Student: What surface does the binder cover on our target, the type I-A CRISPR-associated protein Csa5 from Infirmifilum? The binder is an antibody Fv, with its heavy chain (HC) and light chain (LC) each numbered sequentially.

Target: MEEFESIVRVLRFFAATRNYSFLDRIGNALNPETVEVALRDALRTFSSIYDASPADEKGLKYYEYEEGRRIRLPAKPSEGEVAAFLRAVWQDVGVARRVAIMAMSVPAREER

Starting binder: VH: EVQLVESGPGLVKPSETLSLTCTVSRFSLSNYFDTWIRQPPGKGLEWIGGIHYDGSTYYSSWAKSRVTISVDTSKNQFSLKLSSVTAADTAVYYCARRDFGLSPSRGSKYLWGQGTLVTVSS VL: DIQMTQSPSSLSASVGDRVTITCQSIKSSFFLLAGWYQQKPGKAPKLLIYENDLLQSGVPSRFSGSGSGTDFTLTISSLQPEDFATYYCAGFELSRKQETFGQGTKVEIK

Backbone model:
């Protein structure tokens, strides 16, 4: 299992939909406080999108974005995973940059 | 430890196609991005382009019209073809691999080959 | 394509000096990973620093990188005789998967 995978998947969702502002704020942060504010903003925004999206018969949710494309919404990160991630960032802010790199480094064909 | 080795002809005639192959000594199971860089004699480094393991390609603006990068995962190789060469294409050509890793705590790696000189001459 | 402007073009320093080389991008889209390379004549570039501030294995700890966003710095805390070389920065822009090198800085030791 990837560390902080649910957080990476939310950031990947923003990267895939070309909303790079959260990745920029998280990945270029120089201190943990900046990461925490940016992550909470990103998760608030994601939760609003997730809650507004209808589920299909299998319980899966999709998001339509520019050019009529659809992307499957990832699961919301748990409170425990968010807390663990922020603890890691407070020990080493570079963890935030690496999570943003992981979110952005996938090939164009891997939108899952 | 992963090693990258460039191979191909050291001499290419003007107007022909420069063709190079990079062989990676170990198969990577991670998310990686492979690139070609060149350095003309006495000049700086110039990025040419790169390819993900799934075949998606990316090029510098000057390279788009003349360069094709491809990958052969069964041979753990990736290749460069540069068409219609002139003397300005004389350079040392390097291959490199960015391995982004699988985990925020593990870090990534960026490895270069030793380079190979390609001379364009009549 | 992104552009990386490296400064200074050359410098001269004594053994033991603290040396600083800077690299700036011209308005990249947003997420830029910096790398720093050392090159001696006739040799391949040697990666010193990747992902802004990570030290490559086998590189002496007197080398360090800093910065993020558009402004990046390579520091040599105590210059050694073997450190005279040309240094290149590189910027790798993740959203476009594009890389660009700075023009180089020649470090000469007195």
């Amino acid at each position: 299992m990837e560390e902080f995978e649910s957080i990476v998947r939310v950031l990947r969702f923003f990267a895939a939909t070309r909303n790079y502002s959260f990745l920029d704020r998280i990945g270029n942060a120089l201190n943990p406080e900046t990461v925490e504010v940016a992550l909470r903003d990103a998760l608030r925004t994601f939760s609003s999108i997730y809650d507004a999206s209808p589920a299909d018969e299998k319980g899966l949710k999709y998001y339509e974005y520019e050019e009529g494309r659809r992307i499957r919404l990832p699961a919301k990160p748990s409170e425990g995973e968010v807390a663990a991630f922020l603890r890691a960032v407070w020990q080493d802010v570079g963890v935030a940059r690496r999570v943003a790199i992981m979110a952005m480094s996938v090939p164009a064909r891997e939108e899952r | 430890e992963v090693q990258l080795v460039e191979s191909g002809p050291g001499l290419v005639k003007p107007s022909e196609t420069l063709s190079l192959t990079c062989t990676v000594s170990r198969f990577s199971l991670s998310n990686y991005f492979d690139t070609w860089i060149r350095q003309p004699p006495g000049k700086g480094l110039e990025w040419i382009g790169g390819i993900h393991y799934d075949g998606s390609t990316y090029y510098s603006s000057w390279a788009k019209s003349r360069v094709t990068i491809s990958v052969d995962t069964s041979k753990n190789q990736f290749s460069l073809k540069l068409s219609s060469v002139t003397a300005a294409d004389t350079a040392v050509y390097y291959c490199a691999r960015r391995d982004f890793g699988l985990s925020p705590s593990r870090g990534s790696k960026y490895l270069w080959g030793q380079g190979t000189l390609v001379t364009v001459s009549s | 394509d992104i552009q990386m402007t490296q400064s200074p073009s050359s410098l001269s320093a004594s053994v033991g000096d603290r040396v600083t080389i800077t690299c700036q991008s011209i308005k990249s889209s947003f997420f830029l990973l910096a790398g720093w390379y050392q090159q001696k004549p006739g040799k391949a570039p040697k990666l010193l620093i990747y992902e802004n501030d990570l030290l490559q294995s086998g590189v002496p700890s007197r080398f360090s990188g800093s910065g993020s966003g558009t402004d990046f710095t390579l520091t040599i805390s105590s210059l050694q005789p073997e450190d005279f070389a040309t240094y290149y920065c590189a910027g790798f822009e993740l959203s476009r998967k594009q890389e660009t090198f700075g023009q180089g800085t020649k470090v000469e030791i007195k």

Tutor: It covers a mostly helical patch where hydrophobic side chains lie among charged and polar ones. All structures and binding effects here are computed predictions, not measurements. We compare each mutant with the parent sequence, meaning the best design so far.

Student: What's the predicted verdict on HC G101P/L102T?

Tutor: Favorable: stronger predicted binding, so this becomes the parent sequence. In the third HC loop, Gly101 has no steady contact, whereas proline rests against the target's Ile101 and Met102. Position 102 stays peripheral. Proline may add nonpolar contact and stiffen the loop, though neither replacement is tested alone.

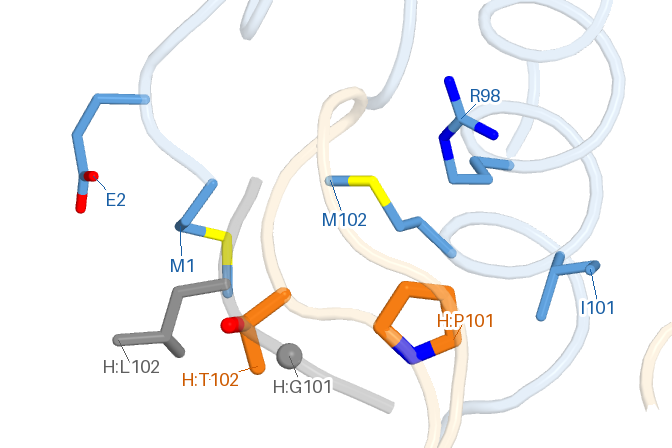
HC G101P/L102T near target Arg98, Ile101 and Met102, with old side chains gray, new ones orange and target residues blue. Dashes in these pictures mark polar contacts in a single prediction; only those that persist from model to model count as bonds in the text.

Student: What would you expect HC P101W/LC F30Y to do to binding?

Tutor: Probably weaken it. Tryptophan loses proline's contacts with target Ile101 and Met102, perhaps because it is too bulky. In the first LC loop, Phe30 only grazes the target, while tyrosine lies against target Tyr20 and Asp24, yet the pair still falls short.

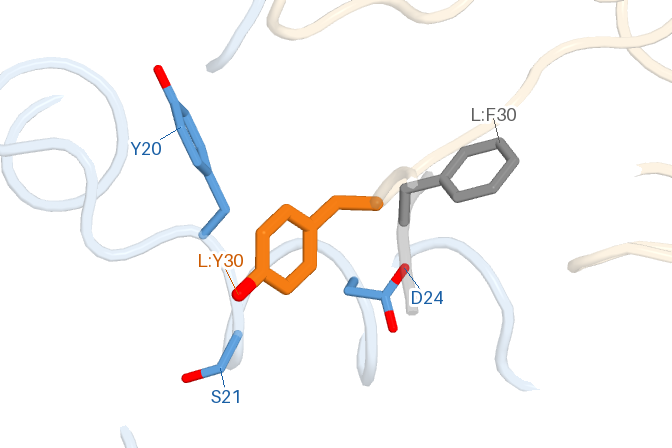
LC F30Y near target Tyr20, Ser21 and Asp24.

Student: Does HC N31S/LC F31I improve on the parent sequence?

Tutor: No, predicted binding declines. HC Ser31 still hydrogen-bonds to target Ser105 but lacks asparagine's bond to its backbone. LC Phe31 spans target Gly27, Asn28, Ala100, Ile101 and Met104, while isoleucine reaches only Asp24 and Gly27. Either loss could matter.

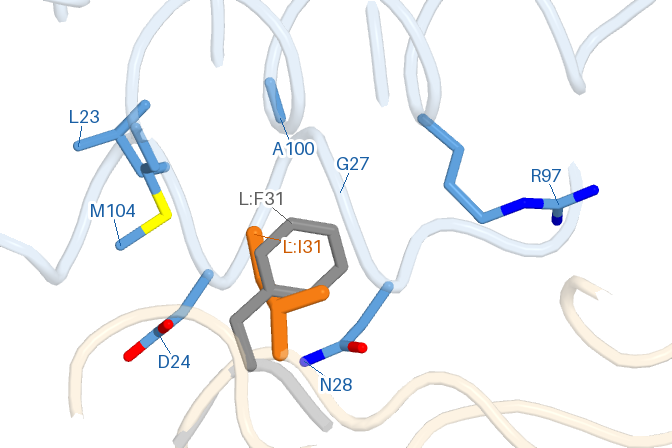
LC F31I near target Asp24, Gly27, Asn28, Ala100 and Met104.

Student: What's the verdict on HC N31I/D54S?

Tutor: Indifferent: no real change is predicted, and the parent sequence stays. Isoleucine touches target Ser105 without asparagine's hydrogen bonds, and HC Ser54 has less contact with target Pro107 than aspartate does. This edge of the interface seems tolerant.

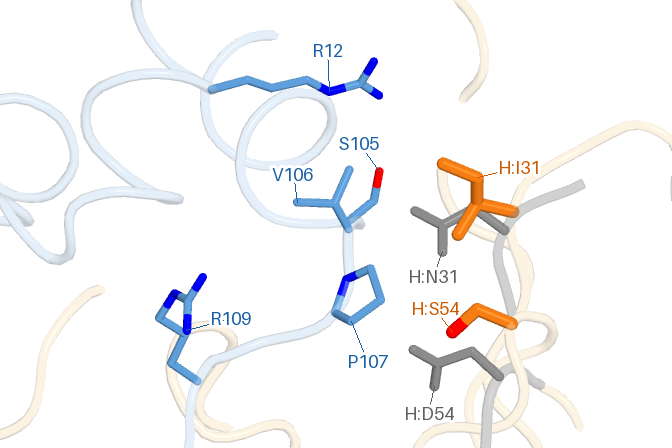
HC N31I/D54S near target Ser105, Val106 and Pro107.

Student: What should LC F30G do to binding?

Tutor: Probably strengthen it, and we carry it forward. Phenylalanine and glycine both just brush target Asp24 and Asn28, while neighboring LC Phe31 trades target Met104 for Asp24. The contacts don't clearly explain the gain; glycine may let the loop settle more comfortably.

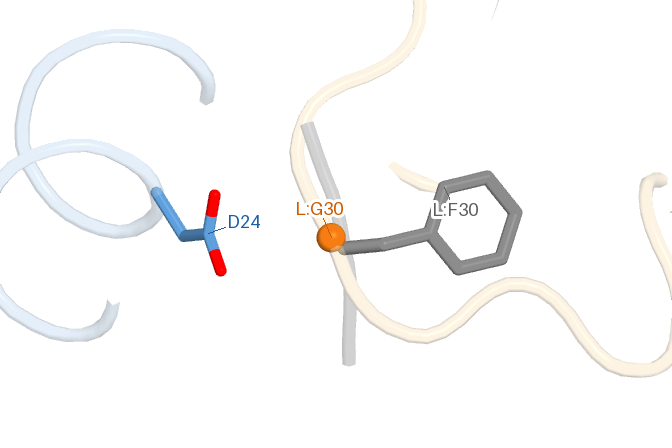
LC F30G near target Asp24.

Student: Does HC P104L/LC L32P bind better than the parent sequence?

Tutor: No, modelled binding declines. HC Pro104 nestles among target Glu3, Phe4, Val99 and Met102, and its backbone hydrogen-bonds to Arg98. Leucine keeps the hydrophobic contacts but loses Glu3 and that bond. LC position 32 stays marginal, although proline could reshape its loop.

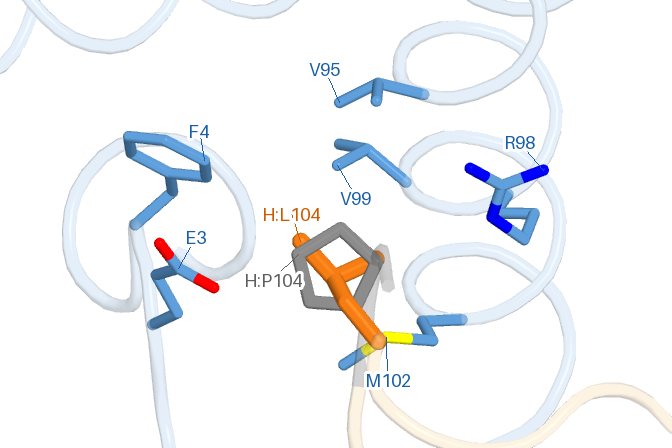
HC P104L near target Glu3, Phe4, Arg98, Val99 and Met102.

Student: And the verdict on HC P104Y?

Tutor: Unfavorable: weaker predicted binding. Tyrosine keeps the backbone bond to target Arg98 but exchanges Val99 and Met102 for Val95. The large ring probably fits this hydrophobic spot less well than proline.

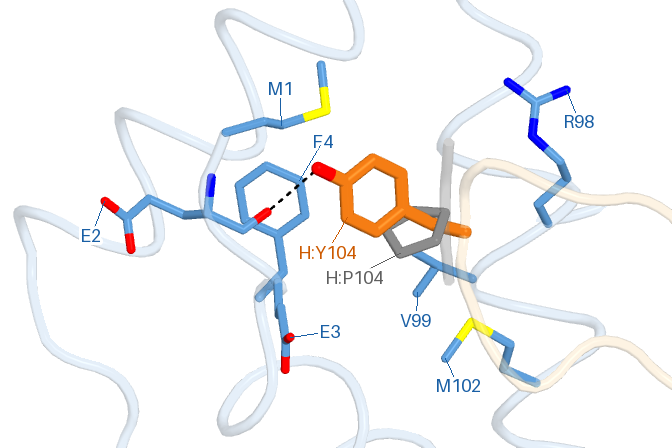
HC P104Y near target Glu3, Phe4, Arg98, Val99 and Met102.

Student: What effect do you expect from HC Y53V/LC L33F?

Tutor: Probably none, so we keep the parent sequence. Valine gives up HC Tyr53's faint contact with target Pro107. At LC position 33, phenylalanine leans on target Ile101 as leucine does, suggesting that either hydrophobic side chain serves.

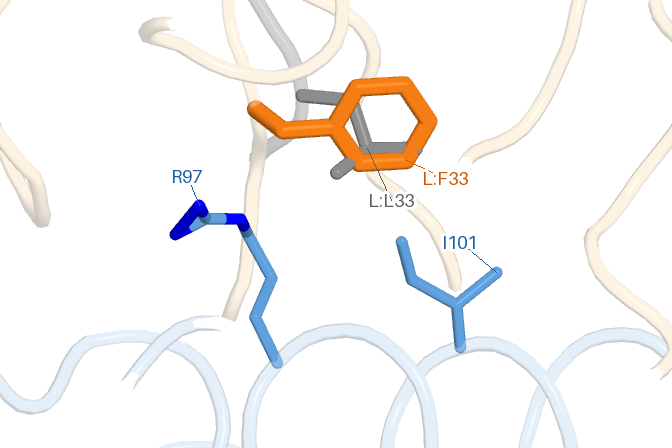
LC L33F near target Arg97 and Ile101.

Student: Is HC P104L/LC S29N an improvement?

Tutor: No, predicted binding is on a par, and neither replacement is kept. Here HC Leu104 retains target Glu3 and the backbone bond to Arg98, while LC position 29 skims target Asp24 as before. Leucine therefore seems tolerable in some settings, perhaps when that bond survives.

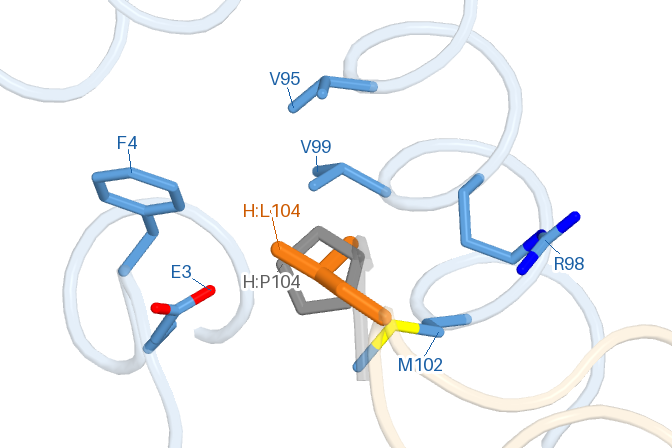
HC P104L near target Glu3, Phe4, Arg98 and Met102.

Student: What's the verdict on HC G107K/LC S95P?

Tutor: Favorable: stronger predicted binding, giving a new parent sequence. In the third LC loop, Ser95 touches target Tyr20, and proline adds Met104, a good partner for its nonpolar ring. HC Gly107 grazes target Arg98, while lysine has no steady contact. Elsewhere, HC Ser105 gains a hydrogen bond to target Glu3, and HC contacts with target Pro107 fall away. We can't divide the credit between the replacements.

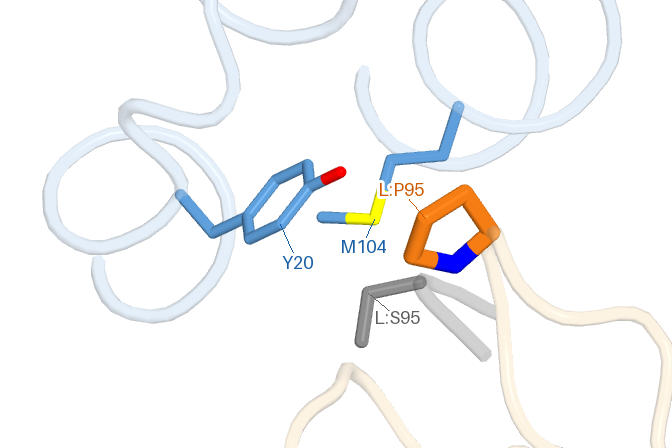
LC S95P near target Tyr20 and Met104.

Student: How would you expect HC S105Q/LC F31R to affect binding?

Tutor: Probably weaken it. Glutamine loses serine's hydrogen bond to target Glu3. Arginine hydrogen-bonds to target Gly27 and Asn28 but gives up phenylalanine's contacts with Arg97, Ala100 and Ile101. The new polar bonds apparently cannot offset the combined losses.

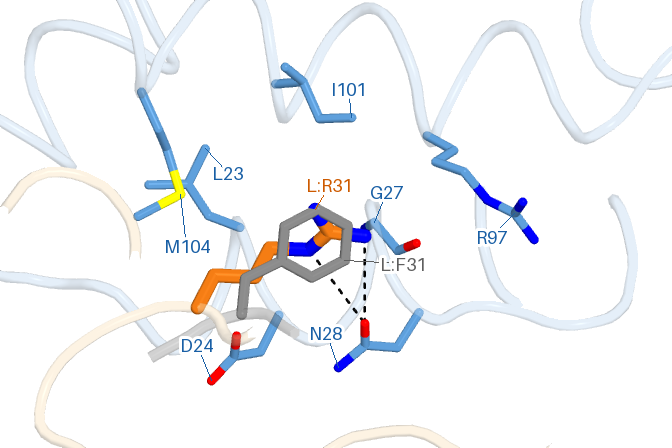
LC F31R near target Gly27, Asn28, Arg97, Ile101 and Met104.

Student: Does HC P101D improve binding?

Tutor: No, computed binding declines. Proline lies against target Arg98 and Ile101, whereas aspartate only skims Met102 and forms no salt bridge with Arg98. This single replacement supports a preference for a compact, nonpolar residue.

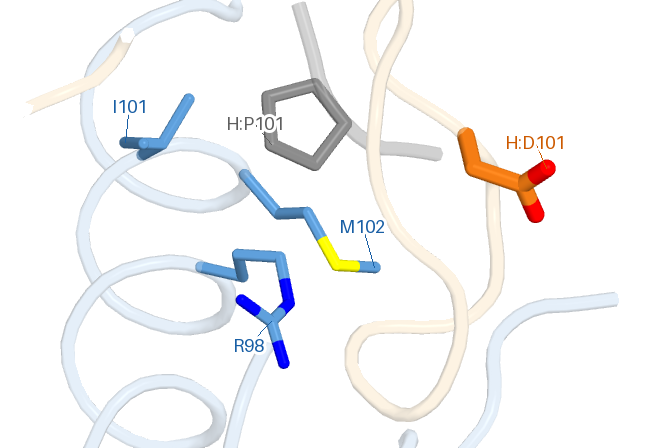
HC P101D near target Arg98, Ile101 and Met102.

Student: What's the verdict on HC S105Y/LC P95L?

Tutor: Very unfavorable: much weaker predicted binding. Tyrosine touches target Glu3 and Val95 but loses serine's hydrogen bond. Leucine still reaches target Tyr20 and Met104, yet other LC residues lose contacts with target Arg97, Ala100 and Ile101. The larger side chains may shift how the binder sits.

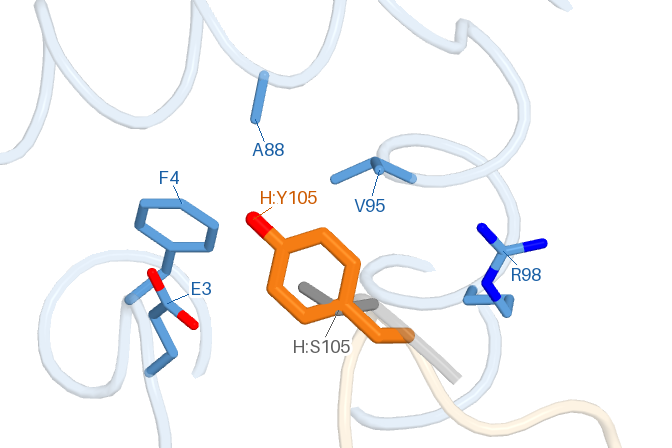
HC S105Y near target Glu3, Phe4, Val95 and Arg98.

Student: What do you expect from HC P104L/LC F31L?

Tutor: Probably weaker binding. HC Leu104 loses target Glu3 and the backbone bond to Arg98. LC Leu31 keeps target Gly27, Ala100 and Met104 but misses Asn28, Arg97 and Ile101, suggesting that it cannot match the aromatic ring's reach.

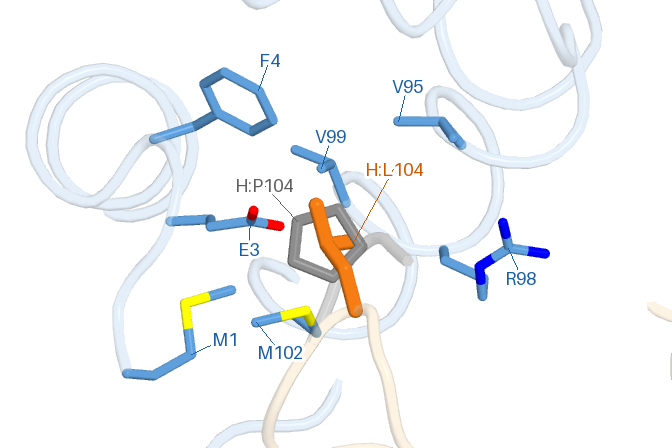
HC P104L near target Glu3, Phe4, Arg98, Val99 and Met102.

Student: Is LC G30E better than the parent sequence?

Tutor: No, predicted binding declines. Glycine only brushes target Asp24, and glutamate reaches Tyr20, but LC Phe31 and Leu33 lose target Arg97, and HC Ser105 loses its bond to target Glu3. A side chain here may disturb the loop, and a negative charge near Asp24 could add to the cost.

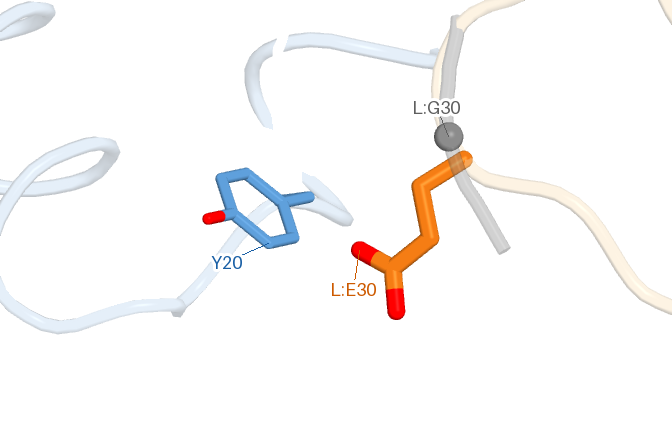
LC G30E near target Tyr20.

Student: What's the verdict on HC T102S/R106K?

Tutor: Indifferent: no real change is predicted, so the parent sequence stands. Both replacements are conservative, and these positions only graze target Met102 and Arg98, respectively, before and after.

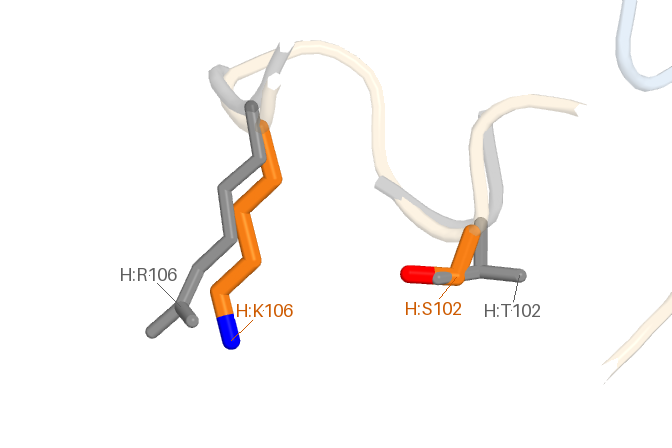
HC T102S/R106K, with no target residue close enough to be drawn.

Student: Which design is best overall?

Tutor: The one carrying HC G101P/L102T/G107K and LC F30G/S95P. It is predicted to bind far better than the start, with a confidently modelled interface.

Final binder: VH: EVQLVESGPGLVKPSETLSLTCTVSRFSLSNYFDTWIRQPPGKGLEWIGGIHYDGSTYYSSWAKSRVTISVDTSKNQFSLKLSSVTAADTAVYYCARRDFPTSPSRKSKYLWGQGTLVTVSS VL: DIQMTQSPSSLSASVGDRVTITCQSIKSSGFLLAGWYQQKPGKAPKLLIYENDLLQSGVPSRFSGSGSGTDFTLTISSLQPEDFATYYCAGFELPRKQETFGQGTKVEIK

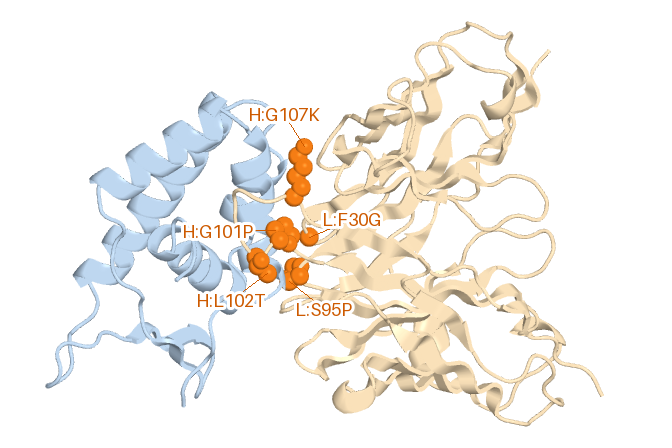
The whole final complex, with the target pale blue, the binder pale orange and side chains that differ from the start as orange spheres.

Student: So what does this target want from a binder?

Tutor: The predictions favor nonpolar cover along the target helix bearing Ile101, Met102 and Met104. On the HC, that means Phe100 and compact prolines at 101 and 104. On the LC, it means aromatic Phe31 reaching across to target Gly27 and Asn28, a hydrophobic residue at 33, Leu94, and Pro95 against target Tyr20 and Met104. Glycine is the best residue tried at LC 30.

Polar contacts frame this core: HC Ser103 and Ser105 hydrogen-bond to target Glu3, and LC Asp53 forms a salt bridge with target Arg97. The contacts near target Pro107 appear dispensable.

The predictions argue against aspartate at HC 101, tyrosine at HC 104 and glutamate at LC 30. Less certainly, because these replacements come in pairs, they also favor avoiding tryptophan at HC 101, larger residues at HC 105 and the loss of the aromatic ring at LC 31.